The target is a transcription elongation factor from a Saprospirales bacterium, or possibly one domain of it. Its binding site combines a helical face, where glutamates surround hydrophobic side chains, with a neighboring patch of strands and loops.

Target sequence: MKRNPKKEIFDACVKRQEELIDNFTNEIETVEKEMNDRDNMPSQTDHNPAAEQLAMYNELKKELEFLKYEMRVLEELDIEKEYTEVAPGAVVVTDKRTFFVCVSIEEVGISGDKKVFGLSTEAPIYASMKGKKKGEDFQFRSYHYKVLDVY

Starting minibinder, 70 residues: MPDLDDISPEEARRRAEEFARRLAERNPERAAELLREFGESLDKNGIISPRGARAAYLQFYVEGRPAERE

A model of the two together, with the target as the first chain:
């Protein structure tokens, strides 16, 4: 039973987060250009959705700042530390899913045809697994999990 | 920590549908897939936090933008 190195899992999560940050950055830049073009066309805007576009721009910028904050949380993790219980920075291997406790990151592929989720401590399932050790189990809603490894 | 409003799971689902609207107009099968996966992650599996749900549904809006090439 071979562990995926935590650095591999960390690198995959960072890459996904960088892709999100890039996507939001590009979208924000596009919206900025569209807003600037609209400002250069007076009198054609008396029914335009300028307020809706500004609201979306502000929502995107708020989320980009949050994504950057999450990147800092990732970068501050001590990935060399090994854990015996589920805690921030731990990899949690279960009979169903593998989690890396850091920030919320959609399922990413890693070597060996395996998949891992970045899991925020704010996620509902984390409260059920917090502090569990290898060989223990936990339940979330109708699902039972066996903790196969924590590192 | 940035100051983001918390939202309920019900509100997150409503926003996900709204922000996926332009993607659904161009690629309804992709939008349906994303909305299904979002609901499962939020409701069934408990893997996504309410705060993380925000990034997910805003990404639906971002994905709905027409391709860069013009």
């Amino acid at each position: 039973m071979k562990r995926n190195p935590k650095k591999e899992i960390f690198d995959a999560c960072v890459k996904r987060q960088e892709e999100l940050i890039d996507n939001f950055t590009n979208e924000i830049e596009t919206v900025e250009k569209e807003m600037n073009d609209r400002d250069n066309m007076p009198s054609q805007t008396d029914h335009n959705p300028a307020a809706e576009q500004l609201a979306m721009y502000n929502e995107l910028k708020k989320e980009l700042e949050f994504l950057k904050y999450e990147m800092r949380v990732l970068e501050e993790l001590d990935i060399e530390k090994e854990y015996t219980e589920v805690a921030p920075g731990a990899v949690v291997v279960t009979d169903k899913r593998t989690f890396f406790v850091c920030v919320s990151i959609e399922e990413v592929g890693i070597s060996g045809d395996k998949k891992v989720f970045g899991l925020s401590t704010e996620a509902p399932i984390y409260a059920s697994m917090k502090g569990k050790k290898k060989g223990e189990d936990f339940q979330f809603r109708s699902y039972h999990y066996k903790v196969l490894d924590v590192y | 920590m940035p100051d983001l409003d918390d939202i309920s799971p019900e509100e997150a689902r409503r926003r996900a549908e709204e922000f996926a609207r332009r993607l659904a107009e161009r690629n309804p099968e992709r939008a349906a897939e994303l909305l299904r996966e979002f609901g499962e992650s939020l409701d069934k599996n408990g893997i996504i936090s309410p705060r993380g749900a925000r990034a997910a549904y805003l990404q639906f809006y971002v994905e709905g933008r027409p391709a860069e090439r013009e």

Every structure here is computed, and every statement about binding is inferred from those models rather than measured.

At the start, the binder's helix 3 and N-terminal loop lie against the target's helices, while the end of helix 2 meets the strands and loops. Each variant carries one mutation in the binder and is compared with the parent, the best design so far.

We begin with Q59A in helix 3, where the glutamine rests against target L20. The mutation is predicted to impair binding severely. No reliable bound arrangement emerges, which suggests that this polar side chain supplies packing that alanine is too short to provide.

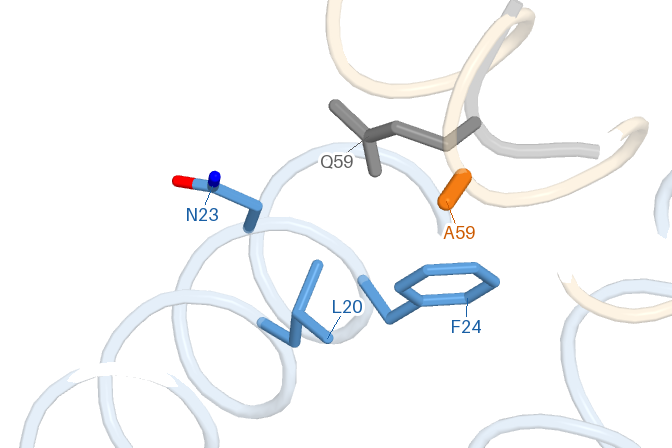
Q59A near target L20, N23 and F24, with the old side chain gray, the new one orange and target residues blue. The close-ups each come from a single predicted structure, whose polar contacts are dashed; the description keeps to bonds found in a majority of the models.

P2Y changes the N-terminal loop, whose proline lies against target E65, F66 and Y69. This is expected to hurt badly. The binder can no longer be placed with confidence, perhaps because the compact proline ring fits this aromatic patch better than a bulky tyrosine.

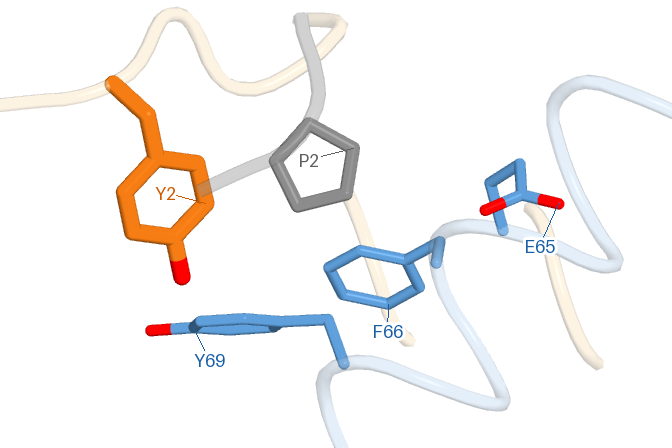
P2Y with target E65, F66 and Y69.

P2F replaces the same proline with an aromatic ring that has no hydroxyl. It too is predicted to be strongly deleterious, and the complex is again uncertain. Added bulk or lost backbone rigidity could account for both variants, whereas the hydroxyl cannot.

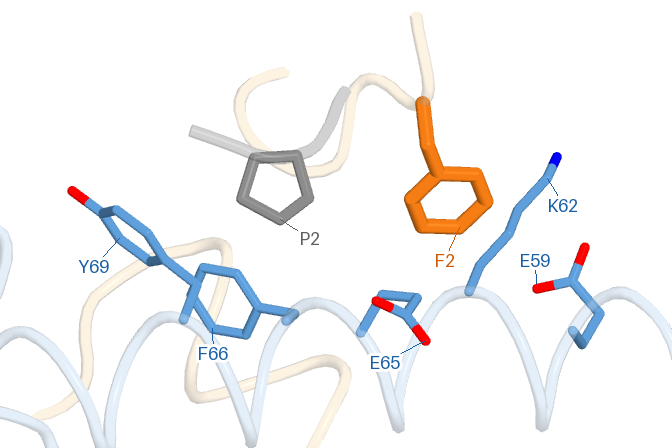
P2F with target E59, K62, E65, F66 and Y69.

In helix 2, L42I alters a leucine that only grazes target R141. The swap is predicted to impair binding greatly, leaving no dependable model of the complex. So faint a contact does not explain this, though a β-branched side chain may disturb the binder's own helix.

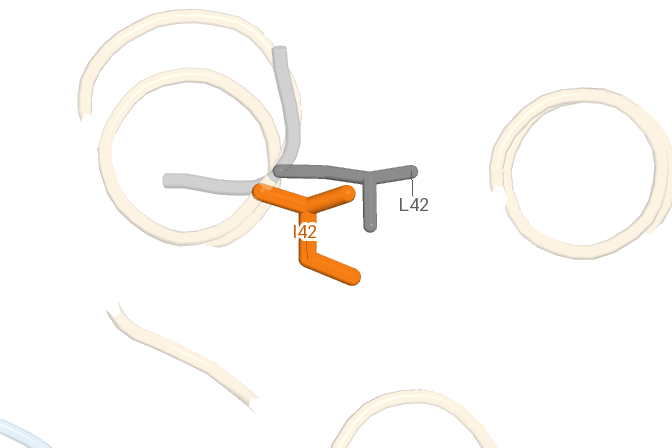
L42I in the binder.

L58A shortens a helix 3 leucine that sits against target F24 and E63. The mutation is expected to hurt substantially. The binder has no clear placement, probably because a methyl group cannot cover the hydrophobic surface around F24.

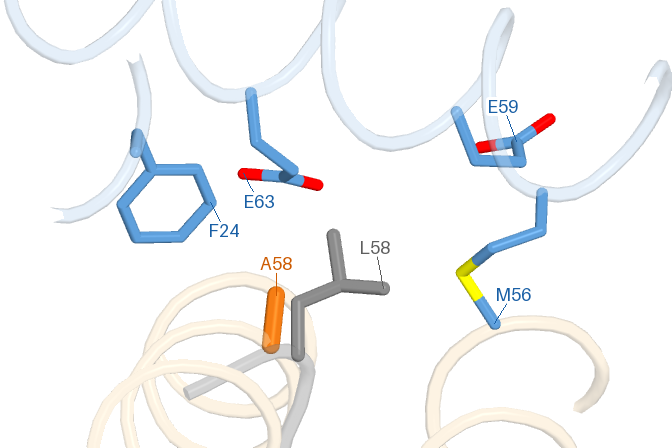
L58A with target F24, M56, E59 and E63.

D43E lengthens a helix 2 aspartate that is linked to target R141 by a backbone hydrogen bond. It is predicted to be highly deleterious, with no convincing bound structure. Since the charge is unchanged, local geometry may be responsible, but the contacts do not settle it.

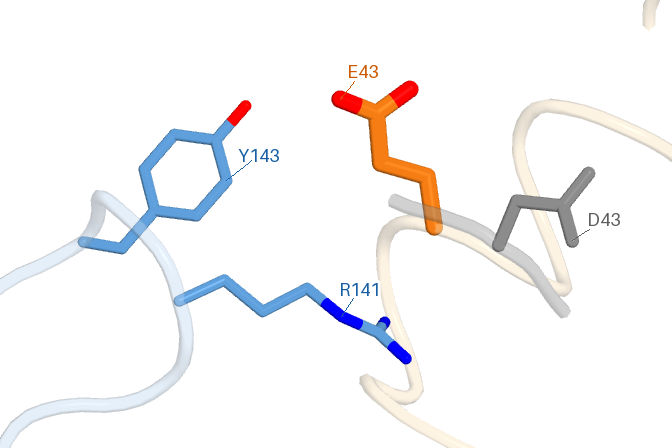
D43E with target R141 and Y143.

S41R puts arginine in helix 2, where serine makes no consistent contact with the target. This is predicted to improve binding greatly. R41 lies against target E106 and forms a salt bridge with it, although it also approaches the positive target R16. The binder shifts, so that its K44 pairs with target E107 and leans on F117, and its I47 meets target I125. Binder M1, L4 and F19 let go of target Y69, K62 and M56, respectively. Anchoring helix 2 to the acidic loop apparently outweighs those losses, and this variant becomes the parent.

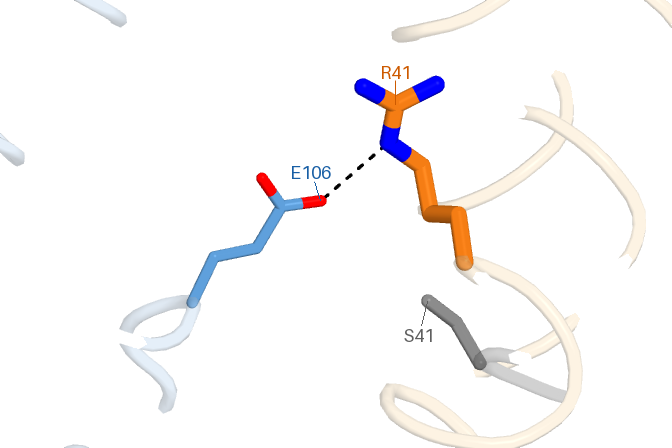
S41R with target E106.

Y61P replaces a helix 3 tyrosine that covers target M56 and L60. The change is expected to hurt severely, and the binder's position becomes uncertain. Proline both removes the aromatic surface and tends to break helices, so either effect could be the cause.

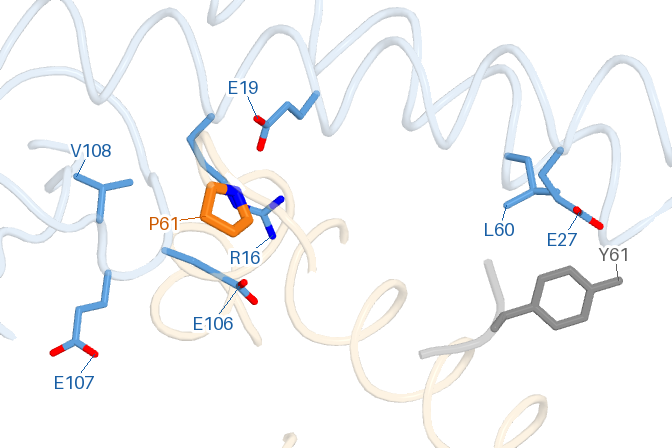
Y61P with target residues including E27, L60 and E106.

S49L falls in the loop between helices 2 and 3, where serine brushes target S104, A123 and P124. It is predicted to impair binding sharply. The leucine finds no lasting partner, and the binder moves. Its M1 regains target Y69, but I48 loses target F117 and L119, and P50 loses target E122. A small residue here probably lets the neighbors sit close to the target.

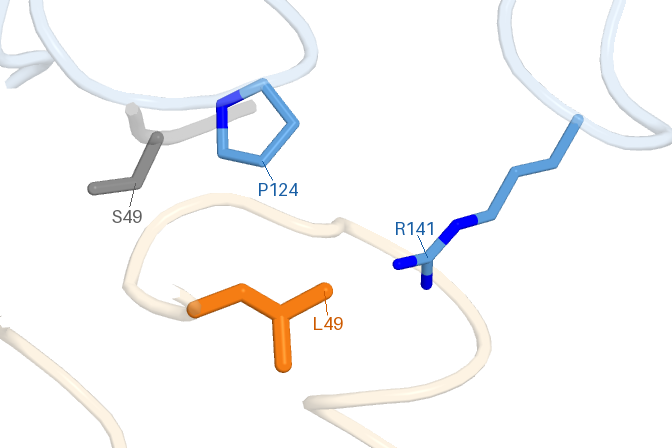
S49L with target P124 and R141.

K44E reverses the charge of the lysine that pairs with target E107 and rests on F117. The reversal is predicted to be strongly deleterious. E44 forms a salt bridge with target R97 instead, and the binder shifts. Its I47 gains target F99 and F117 while I48 loses F117 and L119, and R41 moves away from target R16. A new salt bridge seems a poor trade when it displaces the surrounding packing.

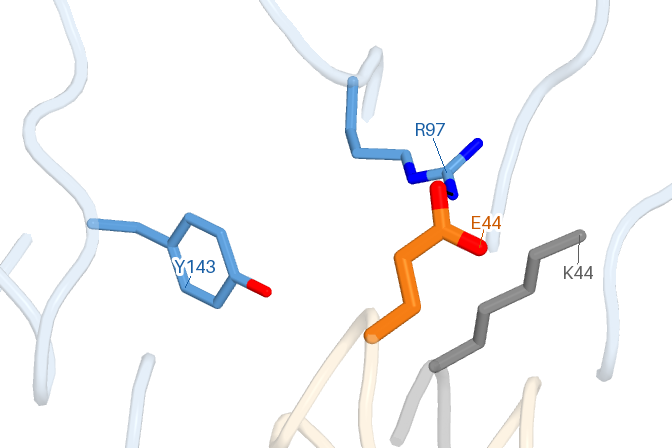
K44E with target R97 and Y143.

N45L changes a helix 2 asparagine in marginal contact with target E106. This mutation is expected to help. The leucine makes no steady contact, so the interface offers no explanation, although leucine does favor helices more than asparagine does. N45L joins S41R in the parent.

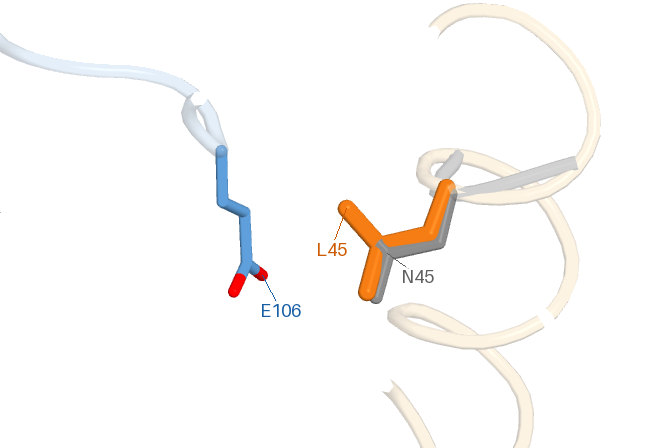
N45L with target E106.

In helix 3, R54E replaces an arginine that forms salt bridges with target E59 and E63 while lying near the positive K62. It is predicted to impair binding severely, and no reliable complex results. Repulsion from the two glutamates plausibly exceeds any attraction to the lysine.

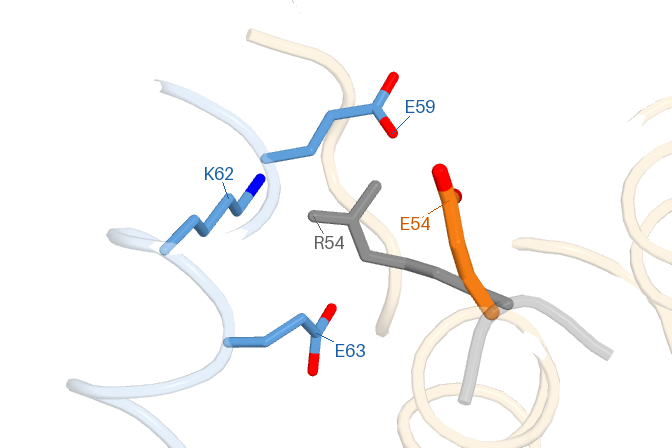
R54E with target E59, K62 and E63.

L58V returns to the leucine lying against target F24 and E63. The mutation is predicted to be neutral. Valine keeps both contacts and also touches target M56. Set beside L58A, this suggests that the position needs more hydrophobic bulk than alanine offers but tolerates some change of shape. The parent keeps L58.

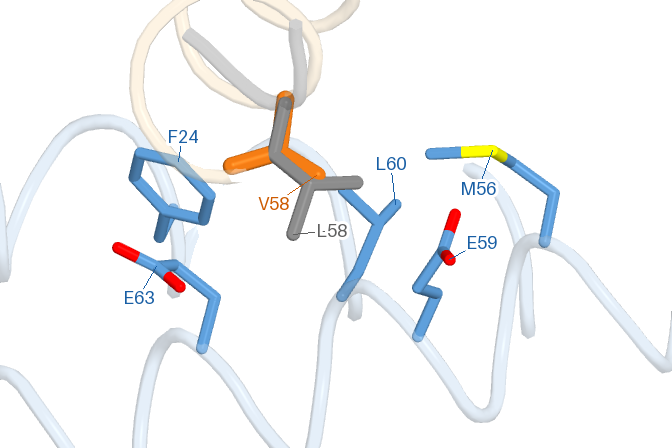
L58V with target F24, M56, E59, L60 and E63.

Near the end of helix 3, R69Y replaces an arginine that pairs with target E27 and rests on T30. This is expected to hurt. Tyrosine only skims target E34. Elsewhere, binder M1 and R65 pick up target E52 and V31, respectively, while binder D3 comes near the like-charged target E59. The added packing apparently fails to offset the poorer charge pairing.

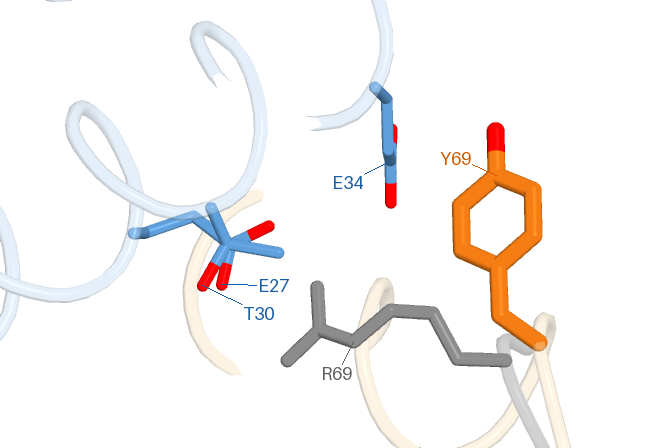
R69Y with target E27, T30 and E34.

D3R reverses a charge in the N-terminal loop, where aspartate lightly touches target K62 and F66. It is predicted to leave binding about the same. The arginine finds no stable partner, so charge here seems to matter little, and D3 stays.

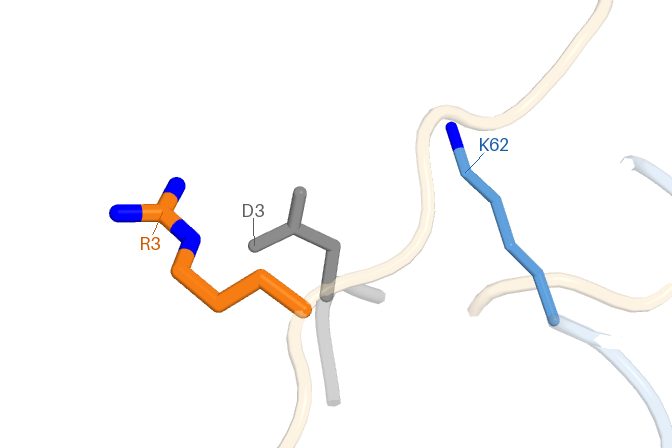
D3R with target K62.

R54A trims the arginine that bridges target E59 and E63 to a methyl group. The effect is predicted to be highly deleterious, with no trustworthy placement of the binder. Alanine adds no negative charge, so repulsion alone cannot explain both variants at this position. The arginine's salt bridges themselves probably matter.

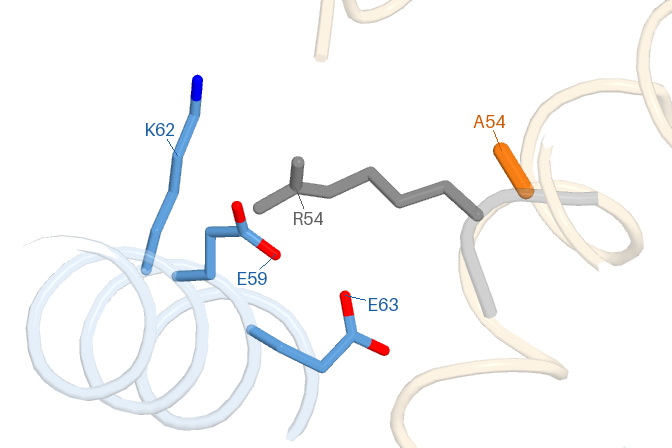
R54A with target E59, K62 and E63.

G46L adds a side chain in helix 2, where glycine makes only glancing contact with target P124 and R141. It is predicted to improve binding. Leucine touches the same two residues just as lightly, but binder K44 gains a salt bridge with target E106. The benefit may be indirect, with the loss of a flexible glycine steadying the helix beside the acidic loop. G46L is carried forward.

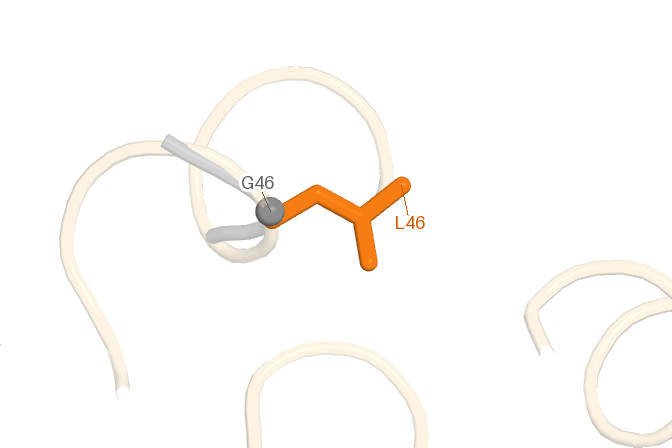
G46L in the binder.

R69S puts a small polar residue in place of the arginine that contacts target E27 and T30. The mutation is predicted to impair binding. Serine has no persistent contact with the target. Since a large and a small uncharged replacement both fall short, the missing salt bridge to E27 is the likely common cause.

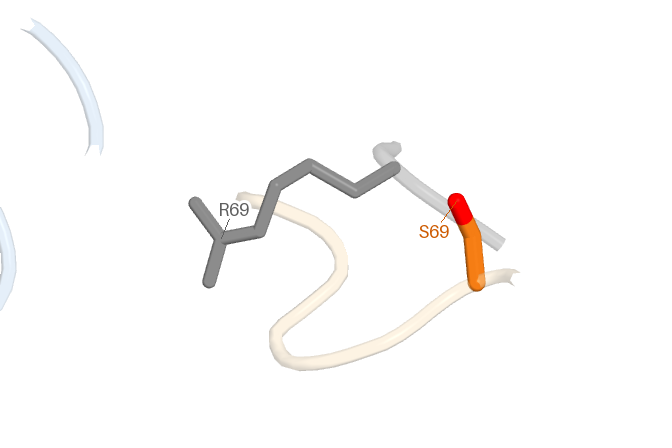
R69S in the binder.

L45M exchanges the leucine at position 45, which in this parent just brushes target E106. The exchange is predicted to be neutral. Methionine settles against E106 without evident benefit, so L45 stays. Both residues suit helices better than asparagine, consistent with a position that mainly supports the binder's own structure.

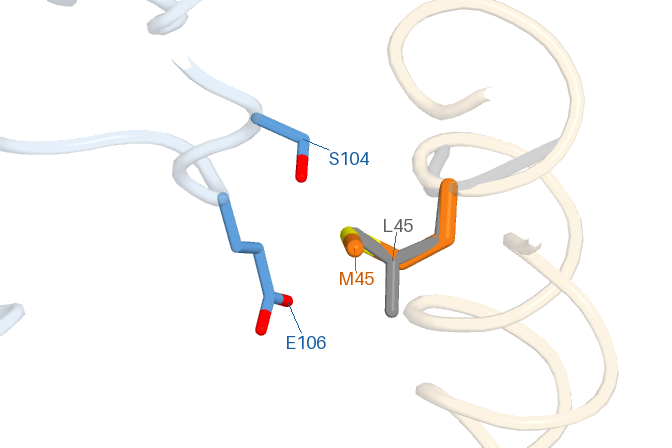
L45M with target S104 and E106.

The best design overall carries S41R, N45L and G46L. It is predicted to bind far better than the starting design, and its interface is modelled with confidence.

Final sequence: MPDLDDISPEEARRRAEEFARRLAERNPERAAELLREFGERLDKLLIISPRGARAAYLQFYVEGRPAERE

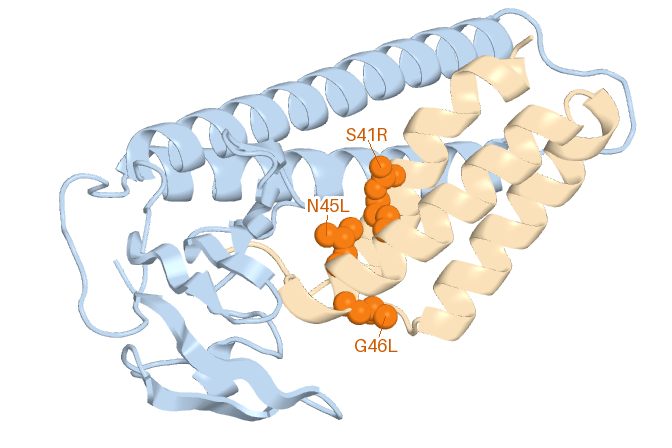
The final complex, with the target pale blue, the binder pale orange and the side chains changed by S41R, N45L and G46L shown as orange spheres.

Against this target, the predictions favor long, positively charged side chains facing the glutamates. On the binder's helix 2, R41 pairs with target E106, and K44 with E106 and E107. Across the target's helical face, binder R51 pairs with E63, R54 with E59, R65 with E27 and E34, and R69 with E27. Mutations support the roles of positions 41, 44, 54 and 69, while those of 51 and 65 rest on modelled contacts alone.

Between these charges, the predictions favor close packing. The binder does best with a medium-sized hydrophobic residue at 58 against target F24, glutamine at 59 against L20, tyrosine at 61 over M56 and L60, and proline at 2 against F66 and Y69. Binder I48, though never mutated, covers target F99, I105, F117 and L119 and makes a backbone hydrogen bond with S120. Nearby, helix-forming residues such as leucine are preferred at binder positions 45 and 46, despite little direct contact.

The predictions argue against removing or reversing the paired positive charges, cutting binder positions 58 or 59 down to alanine, adding bulk at 2 or 49, and placing proline at 61. Even conservative swaps at L42 and D43 are expected to hurt badly, so a residue with little target contact is not necessarily free to change.